# Design review: a minibinder against a 2Fe-2S ferredoxin-type domain

The binder covers a surface made mostly of loops, where methionines, prolines and a tryptophan form a nonpolar patch bordered by lysines. The target is the 2Fe-2S ferredoxin-type domain of the chimpanzee mitochondrial NADH-ubiquinone oxidoreductase 75 kDa subunit.

Target sequence: NLIEVFVDGQSVMVEPGTTVLQACEKVGMQIPRFCYHERLSVAGNCRMCLVEIEKAPKVVAACAMPVMKGWNILTNSKK

Starting binder, 69 residues: PPLSEKEVAELRREYRATARTAADILPGKPEEAYRENYDILASPLSEAERAIFREIWDEEVAKVKAAAG

This is the structural model for those sequences.
């Protein structure tokens, strides 16, 4: 029972409950994980963990937020 | 168009897995975090989908609050 999401426009099928981080990894993207550990508490100013979702009004912490069907996750954070 | 019983059952499974993931990290966080996560997840849903998701979200949040306290 897979749902379709997009990472920078590339379609990927993931299981419900998959996080943004996990979806990005399926397409070969590496997102720094040190924000992941700290994001469980509230703190965290790691810009490398924050991603934009085209259909959502806010940036999200990739390690903490599950994906919703149809999201387009934008990881195009060039230096 | 109305959702069939099979479609509703599939959405409930999908939404429960999604809500569980989002809720498991919320114990210890302020109440604003619960609302923010719901708002983000629910924002692209249709009215019918949102009704299903709200029910499941409330169930999973109640579980994590009960376990915490």
């Amino acid at each position: 029972n897979l749902i379709e999401v997009f990472v920078d426009g590339q379609s990927v099928m993931v299981e419900p409950g998959t996080t943004v981080l996990q979806a990005c990894e399926k397409v070969g993207m590496q997102i720094p994980r040190f924000c992941y550990h700290e994001r469980l508490s509230v703190a965290g100013n790691c810009r490398m963990c924050l991603v934009e979702i085209e259909k959502a009004p806010k940036v999200v912490a990739a390690c903490a937020m599950p994906v919703m069907k149809g999201w387009n996750i934008l990881t195009n954070s060039k230096k | 168009p109305p959702l069939s019983e099979k479609e509703v059952a599939e959405l409930r499974r999908e939404y429960r897995a999604t809500a569980r993931t989002a809720a498991d990290i919320l114990p210890g966080k302020p109440e604003e975090a619960y609302r923010e996560n719901y708002d983000i997840l629910a924002s692209p849903l249709s009215e019918a989908e949102r009704a299903i998701f709200r029910e499941i979200w409330d169930e999973e949040v109640a579980k994590v609050k009960a376990a915490a306290g």

The binder's first helix lies across target I3, P16, G17, P66 and M68. Its second helix meets target V60, M65, P66, M68 and W71, and binder E36 forms a salt bridge with target K58. All structures and outcomes here are computed, reflecting a model's assessment of the interface rather than measurements. Each design edits the incumbent, the best binder so far.

## 1. K29E

K29E, in the loop between the binder's first two helices, is predicted to be neutral. The lysine has no stable partner and the glutamate only grazes target N45, so charge seems to matter little here. The starting design remains the incumbent.

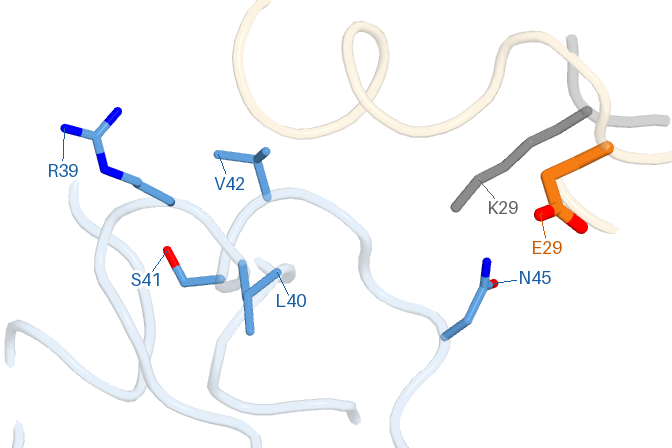
K29E near target R39, L40, S41, V42 and N45, with the old side chain gray, the new one orange and target residues blue. In every panel, a dashed line is a polar contact in that particular model; a bond that most other predictions lack is treated as absent in the text.

## 2. L41V

With L41V in the second helix, predicted affinity falls, and the edit is dropped. Leucine rests against target M65, P66, M68 and W71, whereas valine keeps only M68. The shorter side chain probably cannot span this patch.

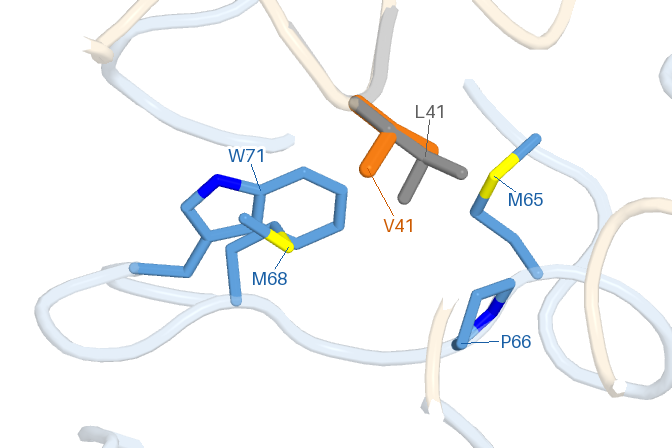
L41V beside target M65, P66, M68 and W71.

## 3. D24Q and A68L

D24Q in the first helix and A68L in the third leave predicted affinity about level, and neither is kept. Neither position engages the target consistently, before or after. A new hydrogen bond from binder K29 to the backbone of target A43 brings no net gain.

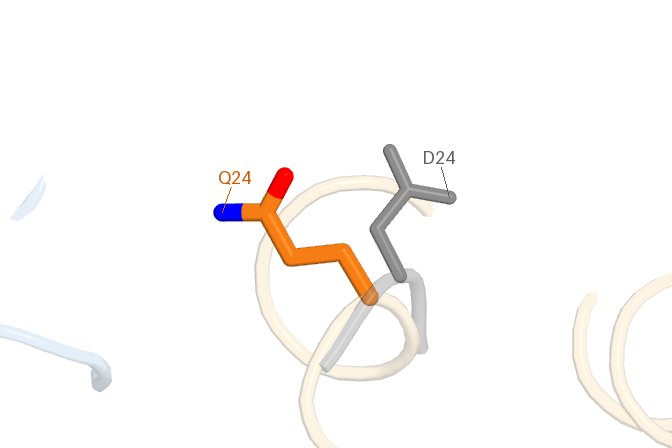
D24Q, with no target residue near enough to draw.

## 4. N37H and L41F

N37H and L41F, both in the second helix, are together predicted to be deleterious and are discarded. Both positions retain their partners, but binder E14, T18 and I40 lose target P16, M68 and M65, respectively. The larger rings may disturb the surrounding fit, though this design cannot separate their effects.

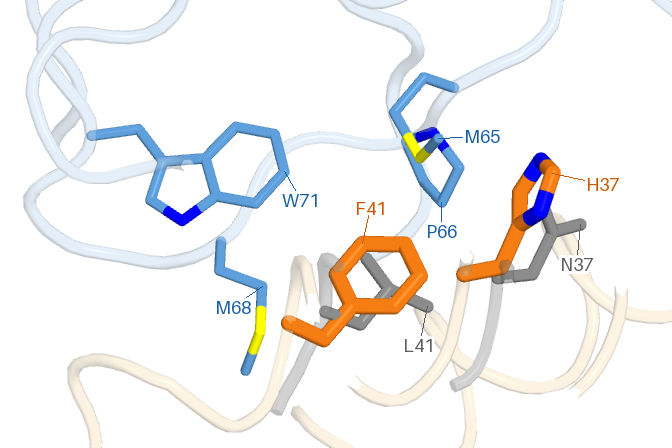
N37H and L41F with target M65, P66, M68 and W71.

## 5. S43F

S43F, at the end of the second helix, is predicted to be slightly beneficial. Serine only brushes target K55, A56 and P57, while phenylalanine settles against them, plausibly burying more nonpolar surface. This design becomes the incumbent.

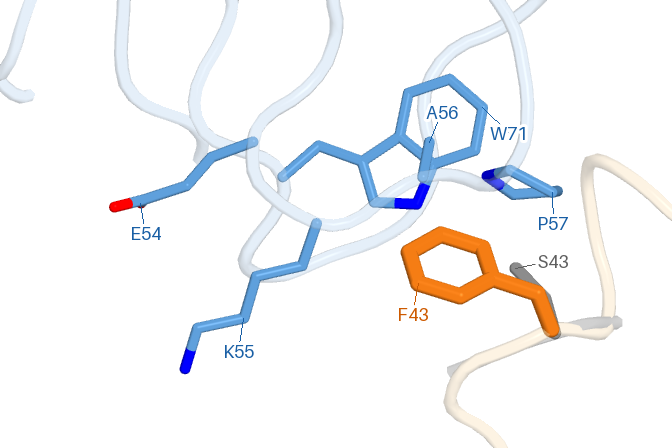
S43F with target E54, K55, A56, P57 and W71.

## 6. A48Q

A48Q, in the third helix, is predicted to be neutral, so the incumbent stands. Neither side chain holds a contact with the target, which fits the result.

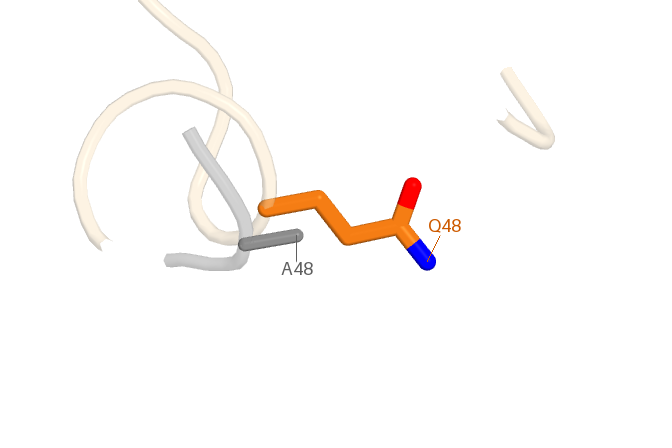
A48Q, with no target residue within drawing range.

## 7. K29M

Predicted affinity holds steady with the loop edit K29M, which is not adopted. Methionine lies against target L40, S41 and V42, where lysine only skims V42. Added contact at this edge apparently contributes little.

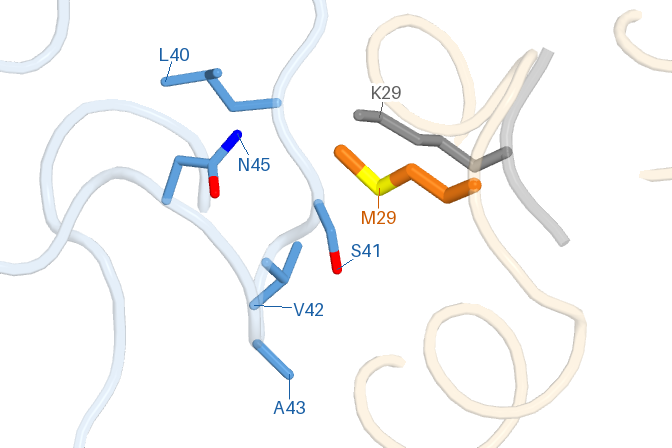
K29M beside target L40, S41, V42, A43 and N45.

## 8. P44M and A48Q

With P44M and A48Q, predicted affinity rises, and both edits enter the incumbent. In the loop after the second helix, proline hardly reaches target W71, whereas methionine covers G70 and W71. Binder F43 also gains target I53 and W71. Because A48Q alone is neutral on the same background and still has no partner, the gain probably comes from the long, flexible methionine.

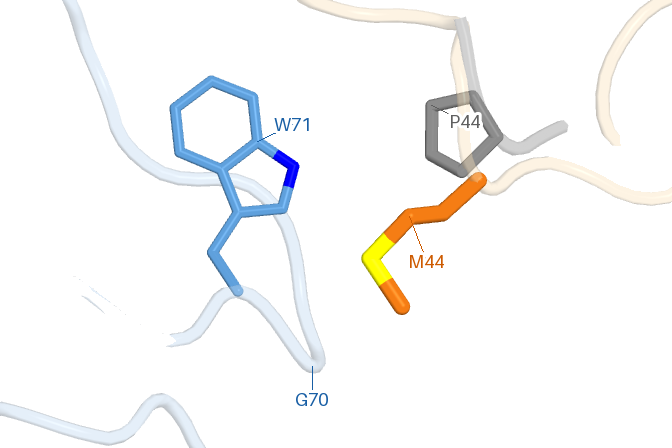
P44M next to target G70 and W71.

## 9. F43S

The reversion F43S is predicted to be deleterious. Phenylalanine spans target I53, K55, A56, P57 and W71, while serine keeps only a faint touch on P57. This supports a packing role for the ring, which stays.

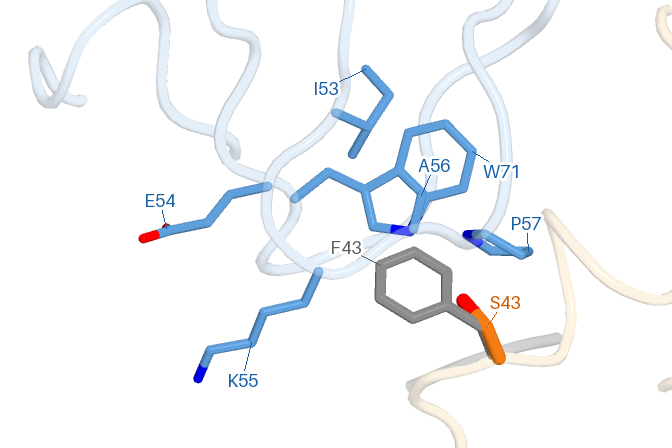
F43S with target I53, E54, K55, A56, P57 and W71.

## 10. F43I

F43I lowers predicted affinity and is set aside. Isoleucine only skims target K55, P57 and W71, and binder E36 loses its salt bridge to target K58. Nonpolar character alone seems insufficient without the ring's reach and shape.

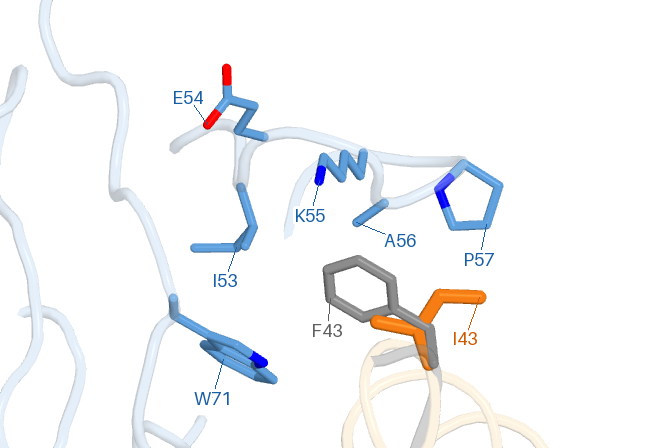
F43I beside target I53, E54, K55, A56, P57 and W71.

## 11. K29R and F43M

Combining K29R with F43M is predicted to be deleterious, leaving the incumbent in place. Arginine trades a light touch on target A43 for a hydrogen bond to S41. Methionine retains target I53, A56 and W71 but gives up K55 and P57. That loss may matter, but either edit could be responsible.

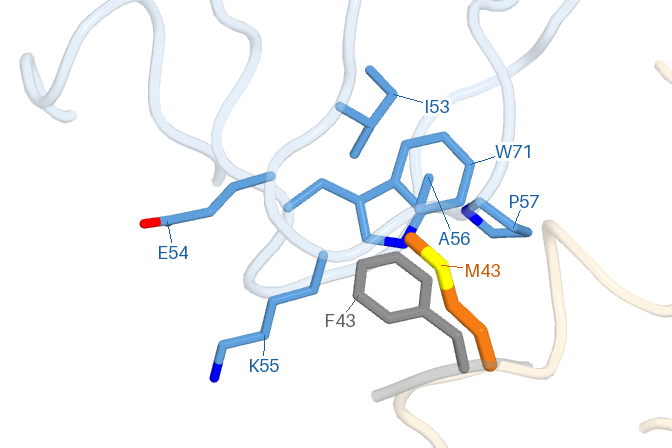
F43M with target I53, E54, K55, A56, P57 and W71.

## 12. T18Y

With T18Y in the first helix, predicted affinity falls sharply, and threonine stays. Tyrosine adds target V67 and W71 to the existing contacts with P66 and M68. However, binder E14, A22 and I40 lose target P16, P66 and V60, respectively. The bulky ring probably shifts both helices from their seating.

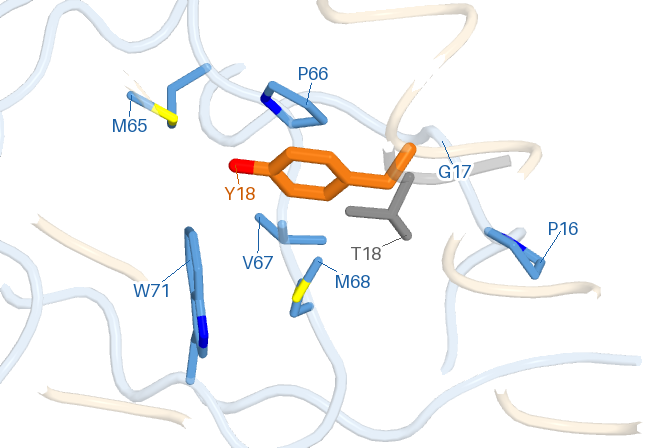
T18Y among target P16, G17, M65, P66, V67, M68 and W71.

## 13. L41F

L41F alone is predicted to be deleterious and is not kept. Phenylalanine meets the same target residues as leucine, but binder I40 loses target M65, as in design 4, and the salt bridge to target K58 disappears. Taken with the valine result, this suggests a site fitted to leucine's size and shape.

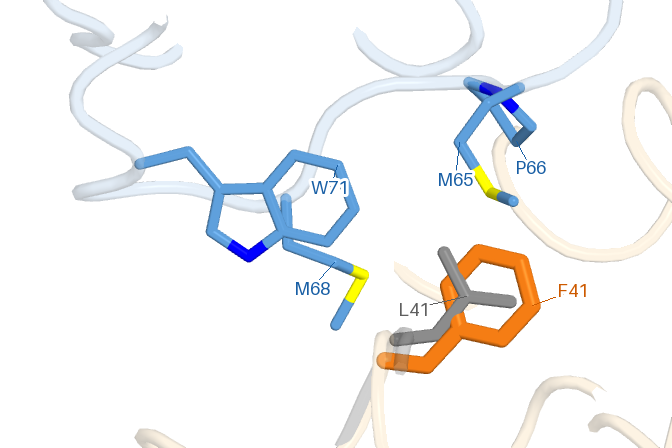
L41F against target M65, P66, M68 and W71.

## 14. F43M

On its own, F43M lowers predicted affinity slightly, so phenylalanine remains. Methionine again misses target K55 and P57, while binder E36 and M44 lose target K58 and G70, respectively. It seems a partial substitute for the ring, and the milder loss hints that K29R adds a cost in design 11.

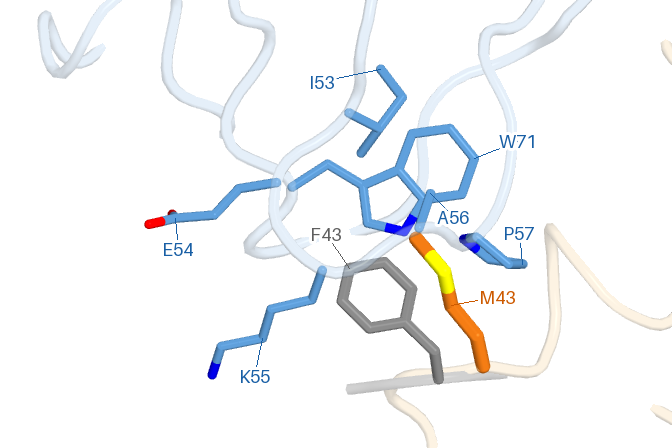
F43M near target I53, E54, K55, A56, P57 and W71.

## 15. A23T

With A23T in the first helix, predicted affinity rises slightly, making this design the incumbent. Neither residue has a lasting target partner, so the contacts do not explain the gain.

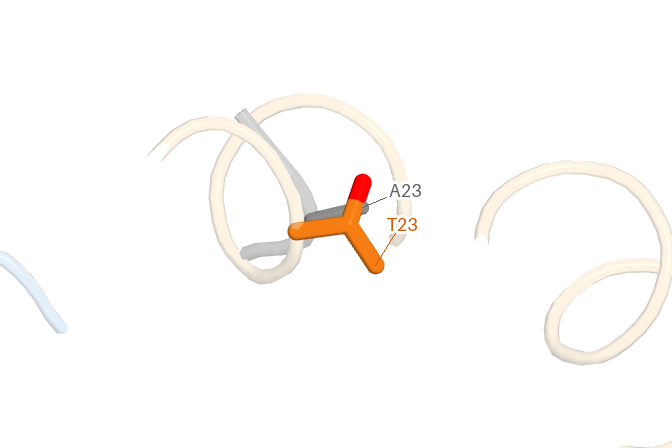
A23T, with no target residue close enough to show.

## 16. K29E and L41P

K29E with L41P is predicted to be strongly deleterious, and both are dropped. Glutamate meets target V42 in place of lysine's glancing contacts with A43 and N45. Proline keeps target M65 and M68 but loses P66 and W71, and binder I40 also loses W71. Proline tends to distort helices and K29E is neutral in design 1, so L41P is the likelier cause, though it is not tested alone.

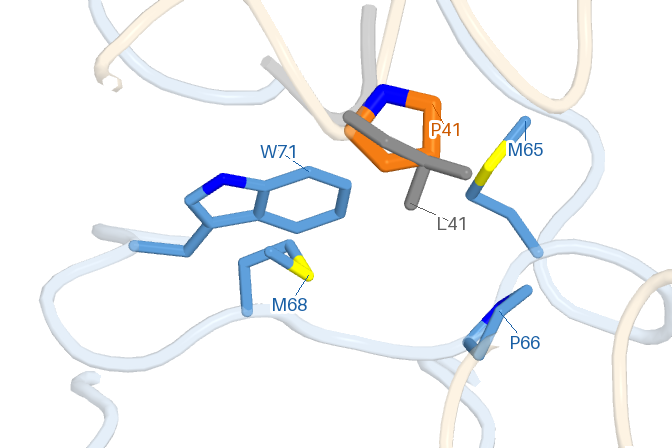
L41P with target M65, P66, M68 and W71.

## 17. E10Y

E10Y, in the first helix, causes a large fall in predicted affinity and is rejected. The glutamate has no regular target contact, and the edited binder cannot be placed reliably, so the structural cause remains unknown.

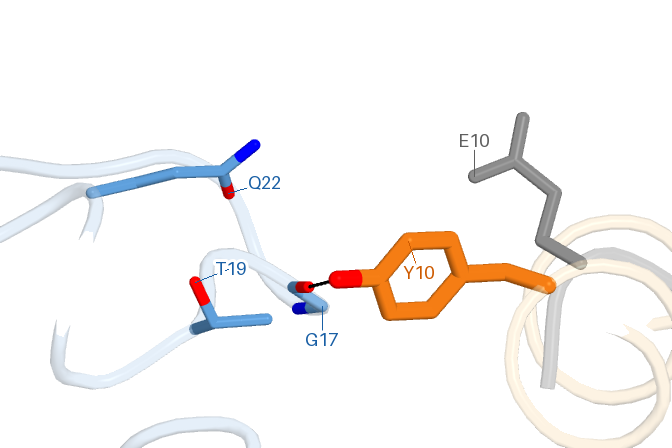
E10Y, with the old binder overlaid on the new pose, near target G17, T19 and Q22.

## The final design

Design 15 is the best overall, carrying A23T, S43F, P44M and A48Q. Its predicted binding is far better than the starting design's, and its interface is modelled with moderate confidence.

Final sequence: PPLSEKEVAELRREYRATARTATDILPGKPEEAYRENYDILAFMLSEQERAIFREIWDEEVAKVKAAAG

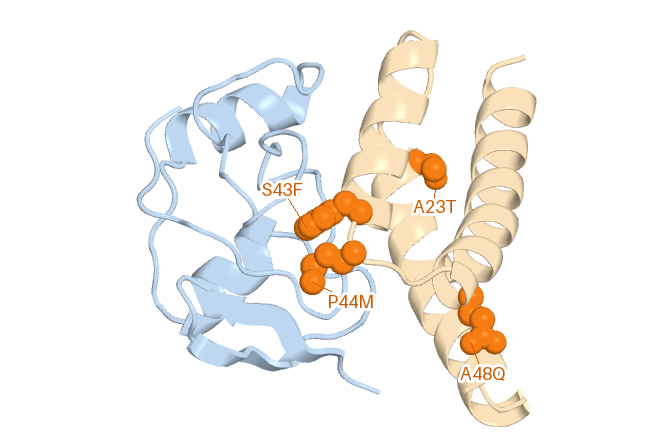
The final complex, with the target pale blue, the binder pale orange and side chains that differ from the start as orange spheres.

## What this target wants

The predictions favor closely fitted nonpolar side chains around target M65, P66, M68 and W71. Binder position 41 prefers leucine to either valine or phenylalanine. Position 43 favors phenylalanine, linking the target's I53–P57 loop to W71, with methionine a little behind and serine or isoleucine poorer. Methionine at binder position 44 appears to extend this coverage to target G70.

On the first helix, compact T18 is favored over tyrosine, and T23 offers a small, unexplained gain. Binder E14, Y15, A17, A22, I40 and L45 supply further packing, T21 hydrogen-bonds to the backbone of target G17, and E36 pairs with target K58, although no edit tests these positions.

The predictions argue against a bulky ring at binder position 18 or 41, tyrosine at 10 and, probably, proline at 41. No design editing binder position 29 improves on its incumbent, and extra contacts seem to offer little when they come at the expense of the central packing.